# Minibinder mutations against a Ska2 N-terminal domain-containing protein

The target is a Ska2 N-terminal domain-containing protein from Cucujiformia.

Target sequence: MKAEMEQAVEDLESKMKQTDERMDTLALQVSNIEDDLFSESGEQVEVNVLLKSVGEVRDNYQNLRKELMEVQDLQKQLSTSLHTQLTLMQTQFKMLKEKLPQPPKKQDGQASGNCRNGSATSDK

Starting minibinder: NSDDDDDDELAEKLAAADAAFEEFKASVTRVLATNMRIRNNGEYTEEGGEEIKEAHDENVEAARRFQEAVERL

A model of the two together, with the target as the first chain:
């Protein structure tokens, strides 16, 4: 039970790190494409050079879409992992609480029944 | 004597574990909501990356605090 929680925390951390690394890579790729789109272009150029530049932008965009789909797939895997970890931890926690020596059940020393004792005057 | 202190200590540890679990659940919600916003809005940017990284770090830390609270039971 405790070992299962430790494993769950480790799996969560590993998944988060994997996702963070891919997100960082994707953000850099987006920034590089933005730089290509806004690179200074004050020169007049021949149509052939312009078409080459458009082709490079298109190729970078297609690569970005591929990386985006891979990151989005990781986000879905992360969502599934989070739901699984939440369910696991909730179940383990409930089972642990059931095994603890708790007196919240029907004890003669209960506190929530004040109305019963309060309405009973002494039998004197 | 110390018998009542033992019951009080267990109750405090259970309350701490319950609170840590609620923090963990809230952190899961924040990660899921942040991921959904990034995906829906195309916020695959340095700012989006930092935001989700912060949510991930909070989620892992909350999970660790919950694990530690459970271990103290």
């Amino acid at each position: 039970m405790k070992a299962e929680m430790e494993q769950a925390v480790e799996d969560l951390e590993s998944k988060m790190k994997q996702t963070d690394e891919r997100m960082d890579t994707l953000a850099l790729q987006v920034s590089n494409i933005e730089d290509d789109l806004f690179s200074e272009s004050g020169e007049q150029v021949e149509v052939n050079v312009l078409l080459k530049s458009v082709g490079e932008v298109r190729d970078n965009y297609q690569n970005l879409r591929k990386e985006l789909m891979e990151v989005q797939d990781l986000q879905k895997q992360l969502s599934t992992s989070l739901h699984t970890q939440l369910t696991l931890m909730q179940t383990q926690f409930k089972m642990l609480k059931e095994k603890l020596p708790q007196p919240p059940k029907k004890q003669d020393g209960q506190a929530s029944g004040n109305c019963r004792n309060g309405s009973a005057t002494s039998d004197k | 004597n110390s018998d009542d202190d033992d019951d009080d200590e267990l109750a405090e540890k259970l309350a701490a574990a319950d609170a840590a679990f609620e923090e963990f659940k809230a952190s899961v919600t924040r990660v899921l909501a942040t991921n959904m916003r990034i995906r829906n809005n195309g916020e695959y940017t340095e700012e989006g990356g930092e935001e989700i990284k912060e949510a991930h770090d909070e989620n892992v830390e909350a999970a660790r605090r919950f694990q530690e609270a459970v271990e103290r039971l």

All structures and binding outcomes here are computed predictions, not measurements.

## G48->R and K53->D

Next to the starting design, our first template, this variant is predicted to bind far worse. In the binder's second helix, G48 grazes target M23 and K53 rests against target D20. The variant has no reliable pose. Aspartate may repel D20, or arginine may crowd the site.

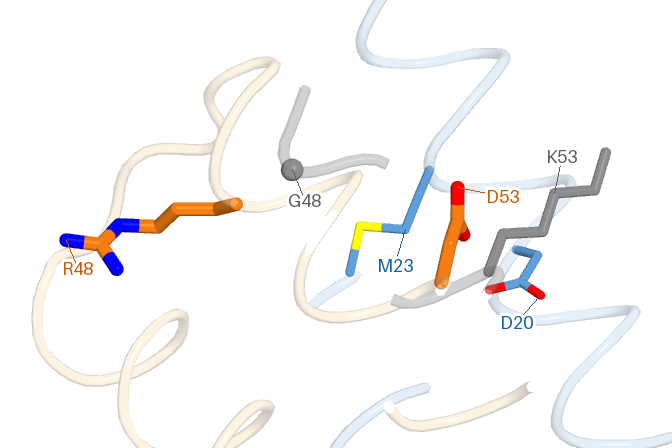
K53->D and G48->R near target D20 and M23, with old side chains gray, new ones orange and target residues blue. Only one of the repeated predictions is pictured each time, with dashes for its possible hydrogen bonds; the description keeps to bonds found in a majority of the models.

## F21->R

The model says F21->R greatly weakens the interface. Binder F21, in the first helix, nestles among target L86, M89, Q90 and F93. Arginine leaves the placement uncertain, probably because a charge suits this largely hydrophobic patch poorly.

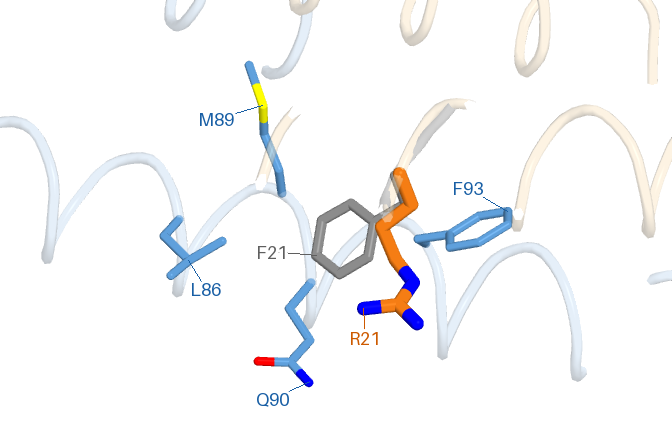
F21->R, overlaid on the earlier pose, with target L86, M89, Q90 and F93.

## F21->W

This mutation makes little difference to predicted binding. Tryptophan meets the same target residues as phenylalanine, although binder K25 loses touch with target L86. The patch apparently accepts a larger aromatic ring without rewarding it, and the template keeps F21.

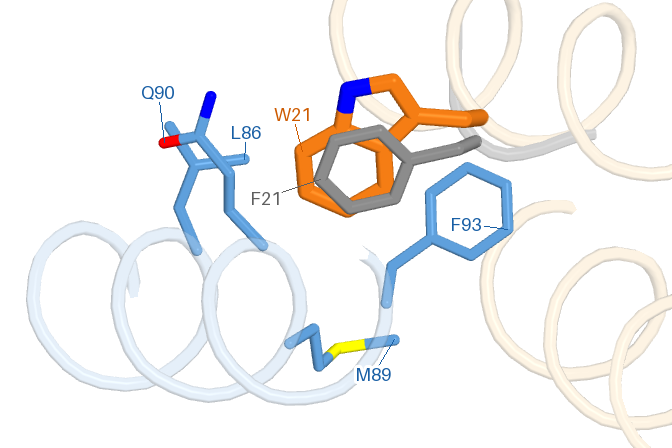
F21->W with target L86, M89, Q90 and F93.

## L32->F and G48->H

Compared with the template, this design is expected to bind far worse. Binder L32, in the first helix, lies against target S79 and L82, while G48 only brushes target M23. No dependable pose emerges. Both mutations add bulk, and either could obstruct the fit.

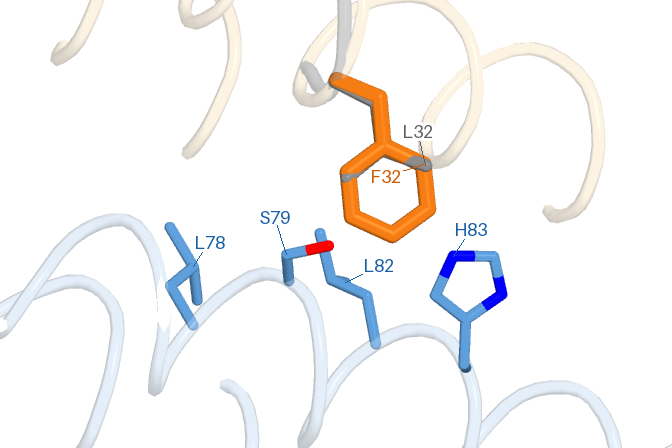
L32->F, overlaid on the earlier pose, with target L78, S79, L82 and H83.

## Y44->V

In the model, Y44->V weakens the interface severely. From the loop between the binder's helices, Y44 contacts target M23, L26, L68 and V71 and hydrogen-bonds to Q72 and Q75. Valine has neither the reach nor the hydroxyl, which probably explains why the variant cannot be placed with confidence.

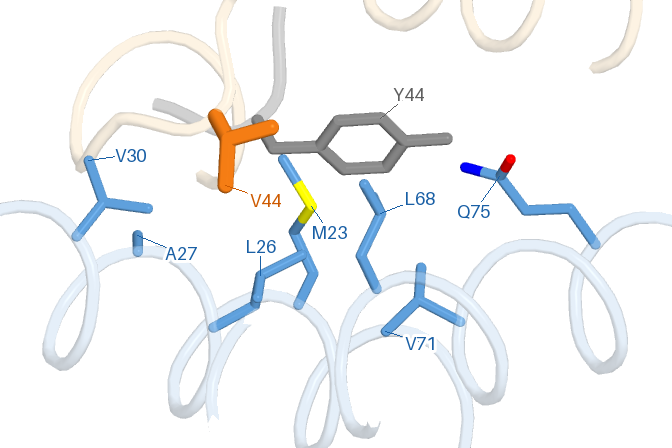
Y44->V with target M23, L26, A27, V30, L68, V71 and Q75.

## K53->N and H56->K

These second-helix mutations leave predicted binding about the same, and neither is kept. Binder K53 contacts target D20, while H56 hydrogen-bonds to D20 and touches M16, T19 and L78. Afterward, N53 meets target E6 and K56 has no lasting partner. The original contacts therefore seem replaceable.

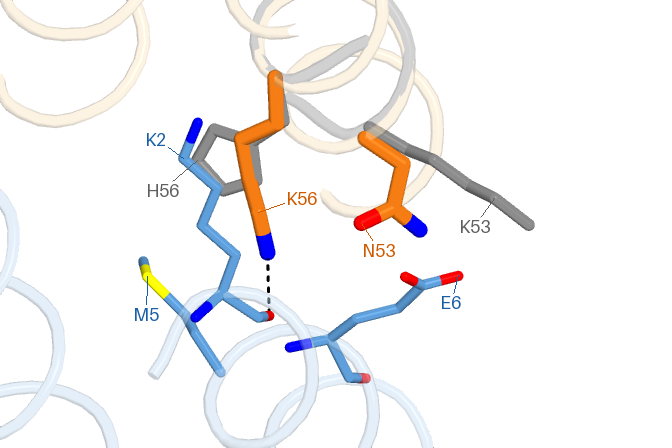
H56->K and K53->N, with the old binder overlaid on the new pose, near target K2, M5 and E6.

## L10->Y and D18->Y

Beside the template, this variant is predicted to bind much worse. In the binder's first helix, L10 skims target L100 and P101, while D18 touches target F93 and forms a salt bridge with K97. The variant lacks a credible pose. Losing the charge pair is a plausible cause, though Y10 may contribute.

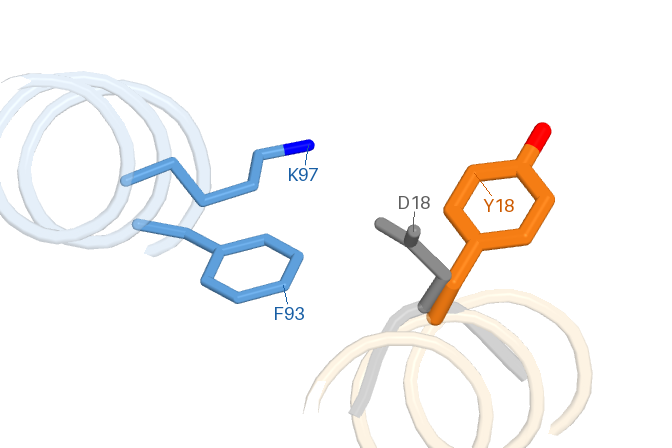
D18->Y, overlaid on the earlier pose, with target F93 and K97.

## Q67->L

The model says Q67->L strengthens the interface. Binder Q67, late in the second helix, contacts target E6. Leucine keeps that contact and adds target M5 and M89, whose nonpolar side chains probably suit it better than an amide. Binder E71 also gains a salt bridge to target K2, although binder N35 stops packing against target Q75. This design becomes the template.

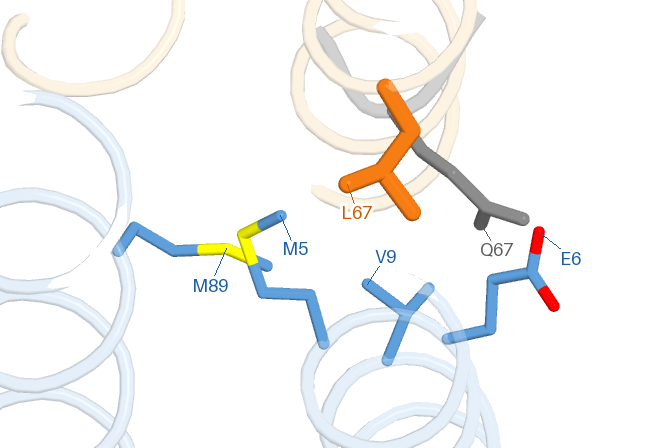
Q67->L with target M5, E6, V9 and M89.

## D18->W and F66->L

Together, these mutations make the binder's predicted grip far weaker. Tryptophan cannot form binder D18's salt bridge to target K97, and leucine removes the second-helix ring that lies against target M89 and F93. No trustworthy pose remains, and the two effects cannot be separated.

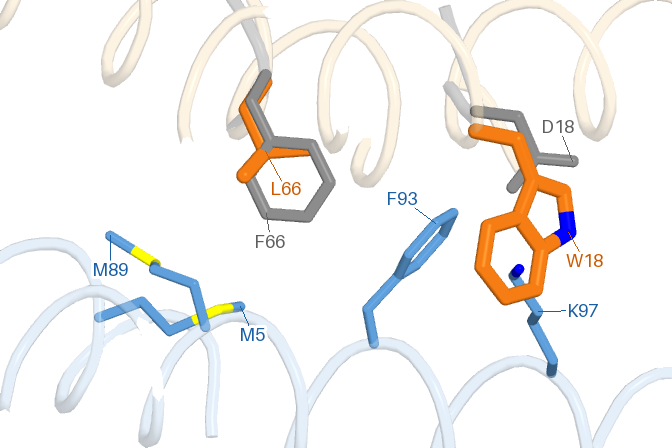
D18->W and F66->L, overlaid on the earlier pose, with target M5, M89, F93 and K97.

## D18->L

Next to the template, the D18->L variant is expected to bind far worse. Here binder D18 changes alone, and the pose again becomes unreliable. Leucine might seem suited to target F93, but it offers target K97 no charge partner. The salt bridge appears to matter more than added hydrophobicity.

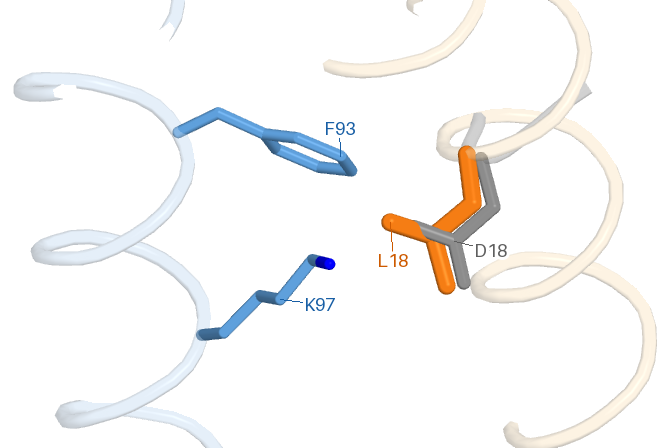
D18->L, overlaid on the earlier pose, with target F93 and K97.

## I52->F

According to the model, I52->F weakens the interface. Binder I52, in the second helix, hardly reaches target D20, whereas phenylalanine contacts T19, D20, M23 and L78. However, hydrogen bonds from binder Y44 to target Q72 and from binder H56 to target D20 disappear. The ring may gain its packing at its neighbors' expense.

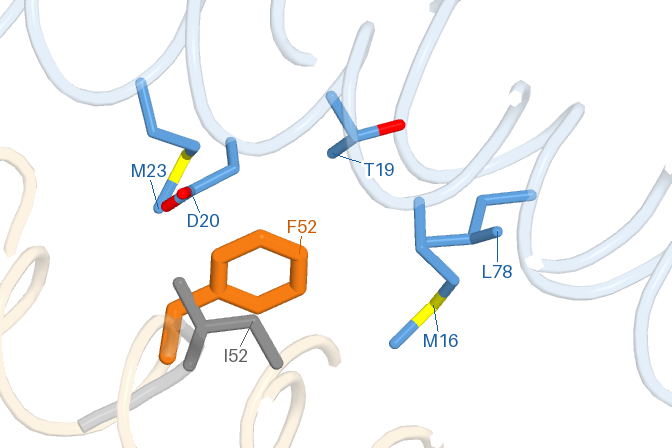
I52->F with target M16, T19, D20, M23 and L78.

## V31->I and L73->M

This pair improves predicted binding. In the binder's first helix, I31 keeps valine's contact with target L82. At the C-terminus, L73 touches target L96, and methionine reaches L100 as well. Slightly longer nonpolar side chains may fit better, but neither mutation earns the credit alone.

The pose also shifts. Binder N35 gains a backbone hydrogen bond with target Q75, and binder I38 meets target M16. Binder Y44 leaves target M23 and L26, and binder K53 leaves target D20. Both mutations enter the template.

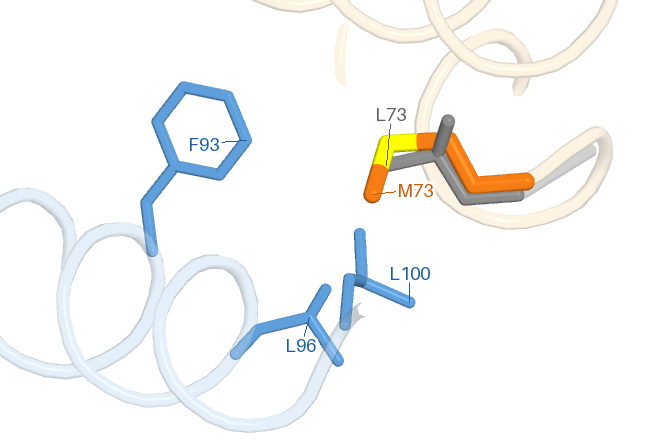
L73->M, with the old binder overlaid on the new pose, near target F93, L96 and L100.

## L32->M and G49->N

Against the new template, this variant is predicted to bind far worse. Binder L32 contacts target S79, L82 and H83, but methionine retains only S79. In the second helix, G49 grazes target E13 and M16, whereas asparagine touches M23 and hydrogen-bonds to its backbone. That bond seemingly cannot offset the losses, which include binder N35's backbone hydrogen bond with target Q75.

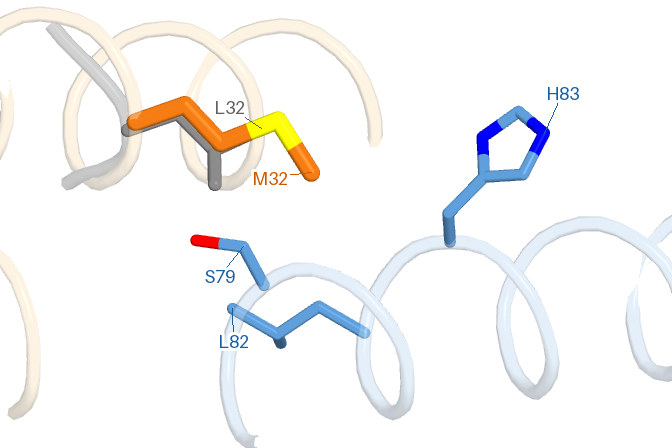
L32->M, with the old binder overlaid on the new pose, near target S79, L82 and H83.

## A11->D and K25->L

The model says these first-helix mutations sharply weaken the interface. Binder A11 scarcely touches target P103, and K25 lies against target L86. The variant has no convincing pose. Leucine might be expected to suit L86, so the contacts neither explain the loss nor show which mutation causes it.

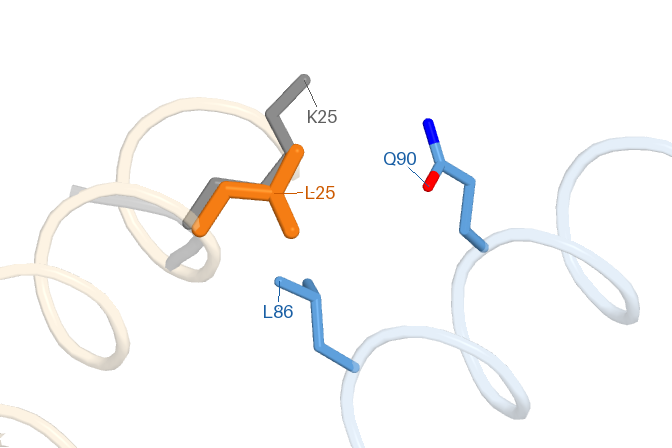
K25->L, overlaid on the earlier pose, with target L86 and Q90.

## E43->Y

This mutation makes predicted binding much worse. Binder E43, in the connecting loop, only brushes target M16, and tyrosine finds no stable partner. The pose shifts, separating binder L32 from target L82 and binder N35 from target Q75. The cost may come from that rearrangement.

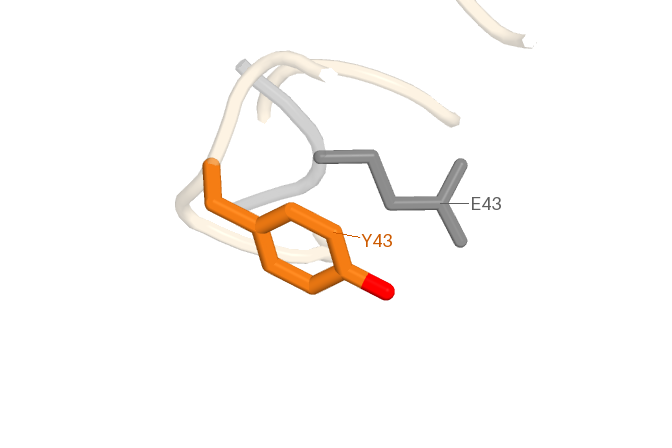
E43->Y, with the old binder overlaid on the new pose and no target residue close enough to draw.

## G48->Y

Relative to the template, the G48->Y variant is expected to bind far worse. Binder G48 now grazes target M16, while tyrosine makes no persistent contact. The pose moves, again costing binder L32 its contact with target L82 and binder N35 its hold on target Q75. Together with the arginine and histidine designs, this suggests that position 48 tolerates bulk poorly.

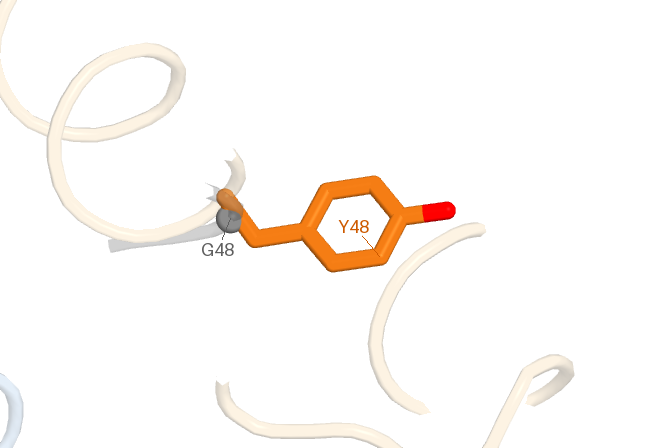
G48->Y, with the old binder overlaid on the new pose and no target residue close enough to draw.

## K25->S

In the model, K25->S greatly weakens the interface. Binder K25 rests on target L86, but the variant adopts a different pose in which serine just brushes target V54. Since the leucine design also fares poorly, lysine's length or charge may help set the placement.

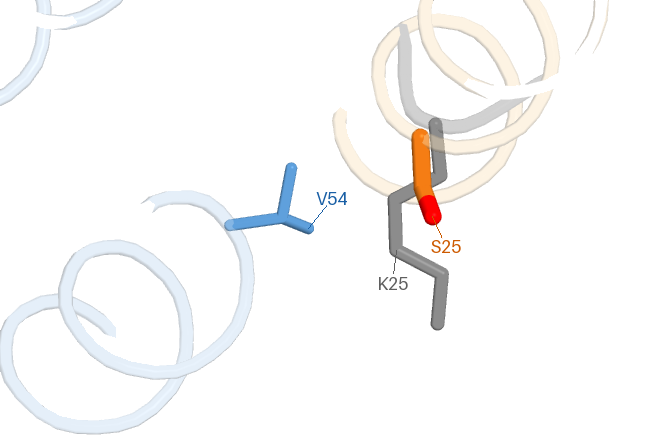
K25->S, with the old binder overlaid on the new pose, near target V54.

## H56->Y and N59->H

These second-helix mutations make the binder a better predicted partner. Binder H56 now lies against target M5 and V9. Tyrosine keeps both, adds E6 and hydrogen-bonds to its backbone. Binder N59 has no consistent partner, whereas histidine contacts target L82 and hydrogen-bonds to Q85. Each ring combines packing with a polar bond, so either or both may help, even as binder L32 loses target L82. The template takes both.

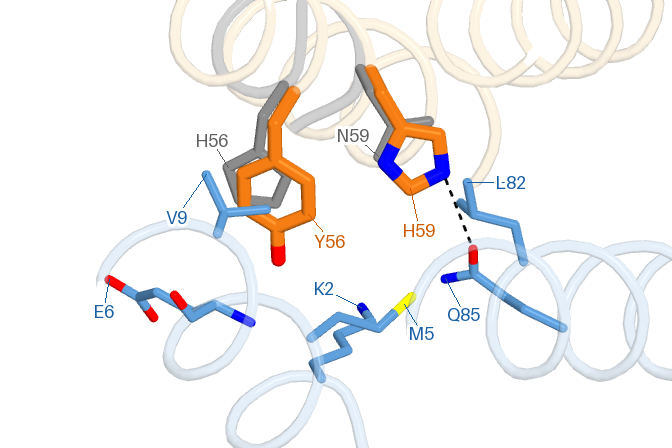
H56->Y and N59->H with target K2, M5, E6, V9, L82 and Q85.

## D18->E and F66->Y

Next to the template, this variant is predicted to bind about equally well. Binder E18 preserves the contact with target F93 and the salt bridge to K97, and binder Y66 still lies against target M89 and F93. Retaining the acid and the aromatic ring appears sufficient. The template stays unchanged.

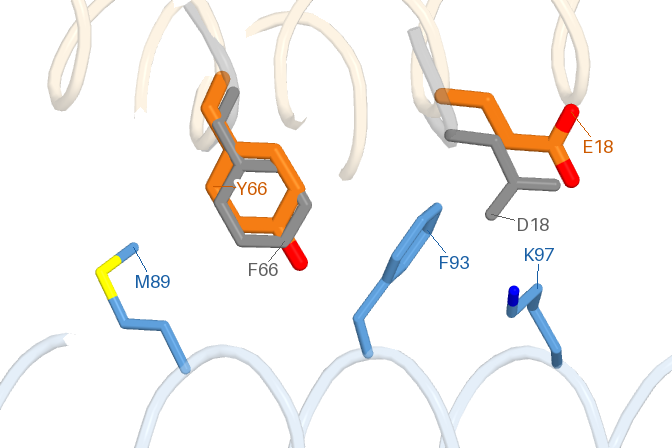
D18->E and F66->Y with target M89, F93 and K97.

## The resulting design

The best design carries V31->I, H56->Y, N59->H, Q67->L and L73->M. It has a confidently modeled interface and is predicted to bind far better than the starting minibinder.

Final sequence: NSDDDDDDELAEKLAAADAAFEEFKASVTRILATNMRIRNNGEYTEEGGEEIKEAYDEHVEAARRFLEAVERM

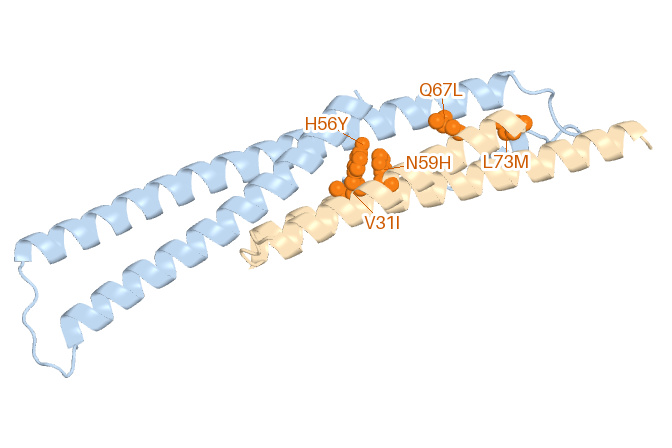
The final complex, with the target pale blue, the binder pale orange and side chains that differ from the start as orange spheres.

## What this target wants from a binder

The predictions favor nonpolar packing along the target helix running from L78 to L100. Binder position 21 wants an aromatic ring, phenylalanine or tryptophan, against target L86, M89 and F93, with leucine at 67 meeting M89 and phenylalanine or tyrosine at 66 alongside. Isoleucine at 31 and methionine at 73, favored as a pair, cover target L82 and the L96 and L100 patch, respectively.

They also favor specific polar partners: an acid at binder position 18 for target K97, and tyrosine at 44 for packing and hydrogen bonds to target Q72 and Q75. Binder Y56 and H59, also favored as a pair, bond to the target's E6 backbone and Q85. Lysine is best retained at binder position 25, as is leucine at 32, though the latter is never changed alone.

The predictions argue against arginine at binder position 21, valine at 44, hydrophobic replacements at 18, and large rings at 43, 48 or 52. A position that hardly touches this target is not necessarily free space, because filling it can disturb contacts elsewhere.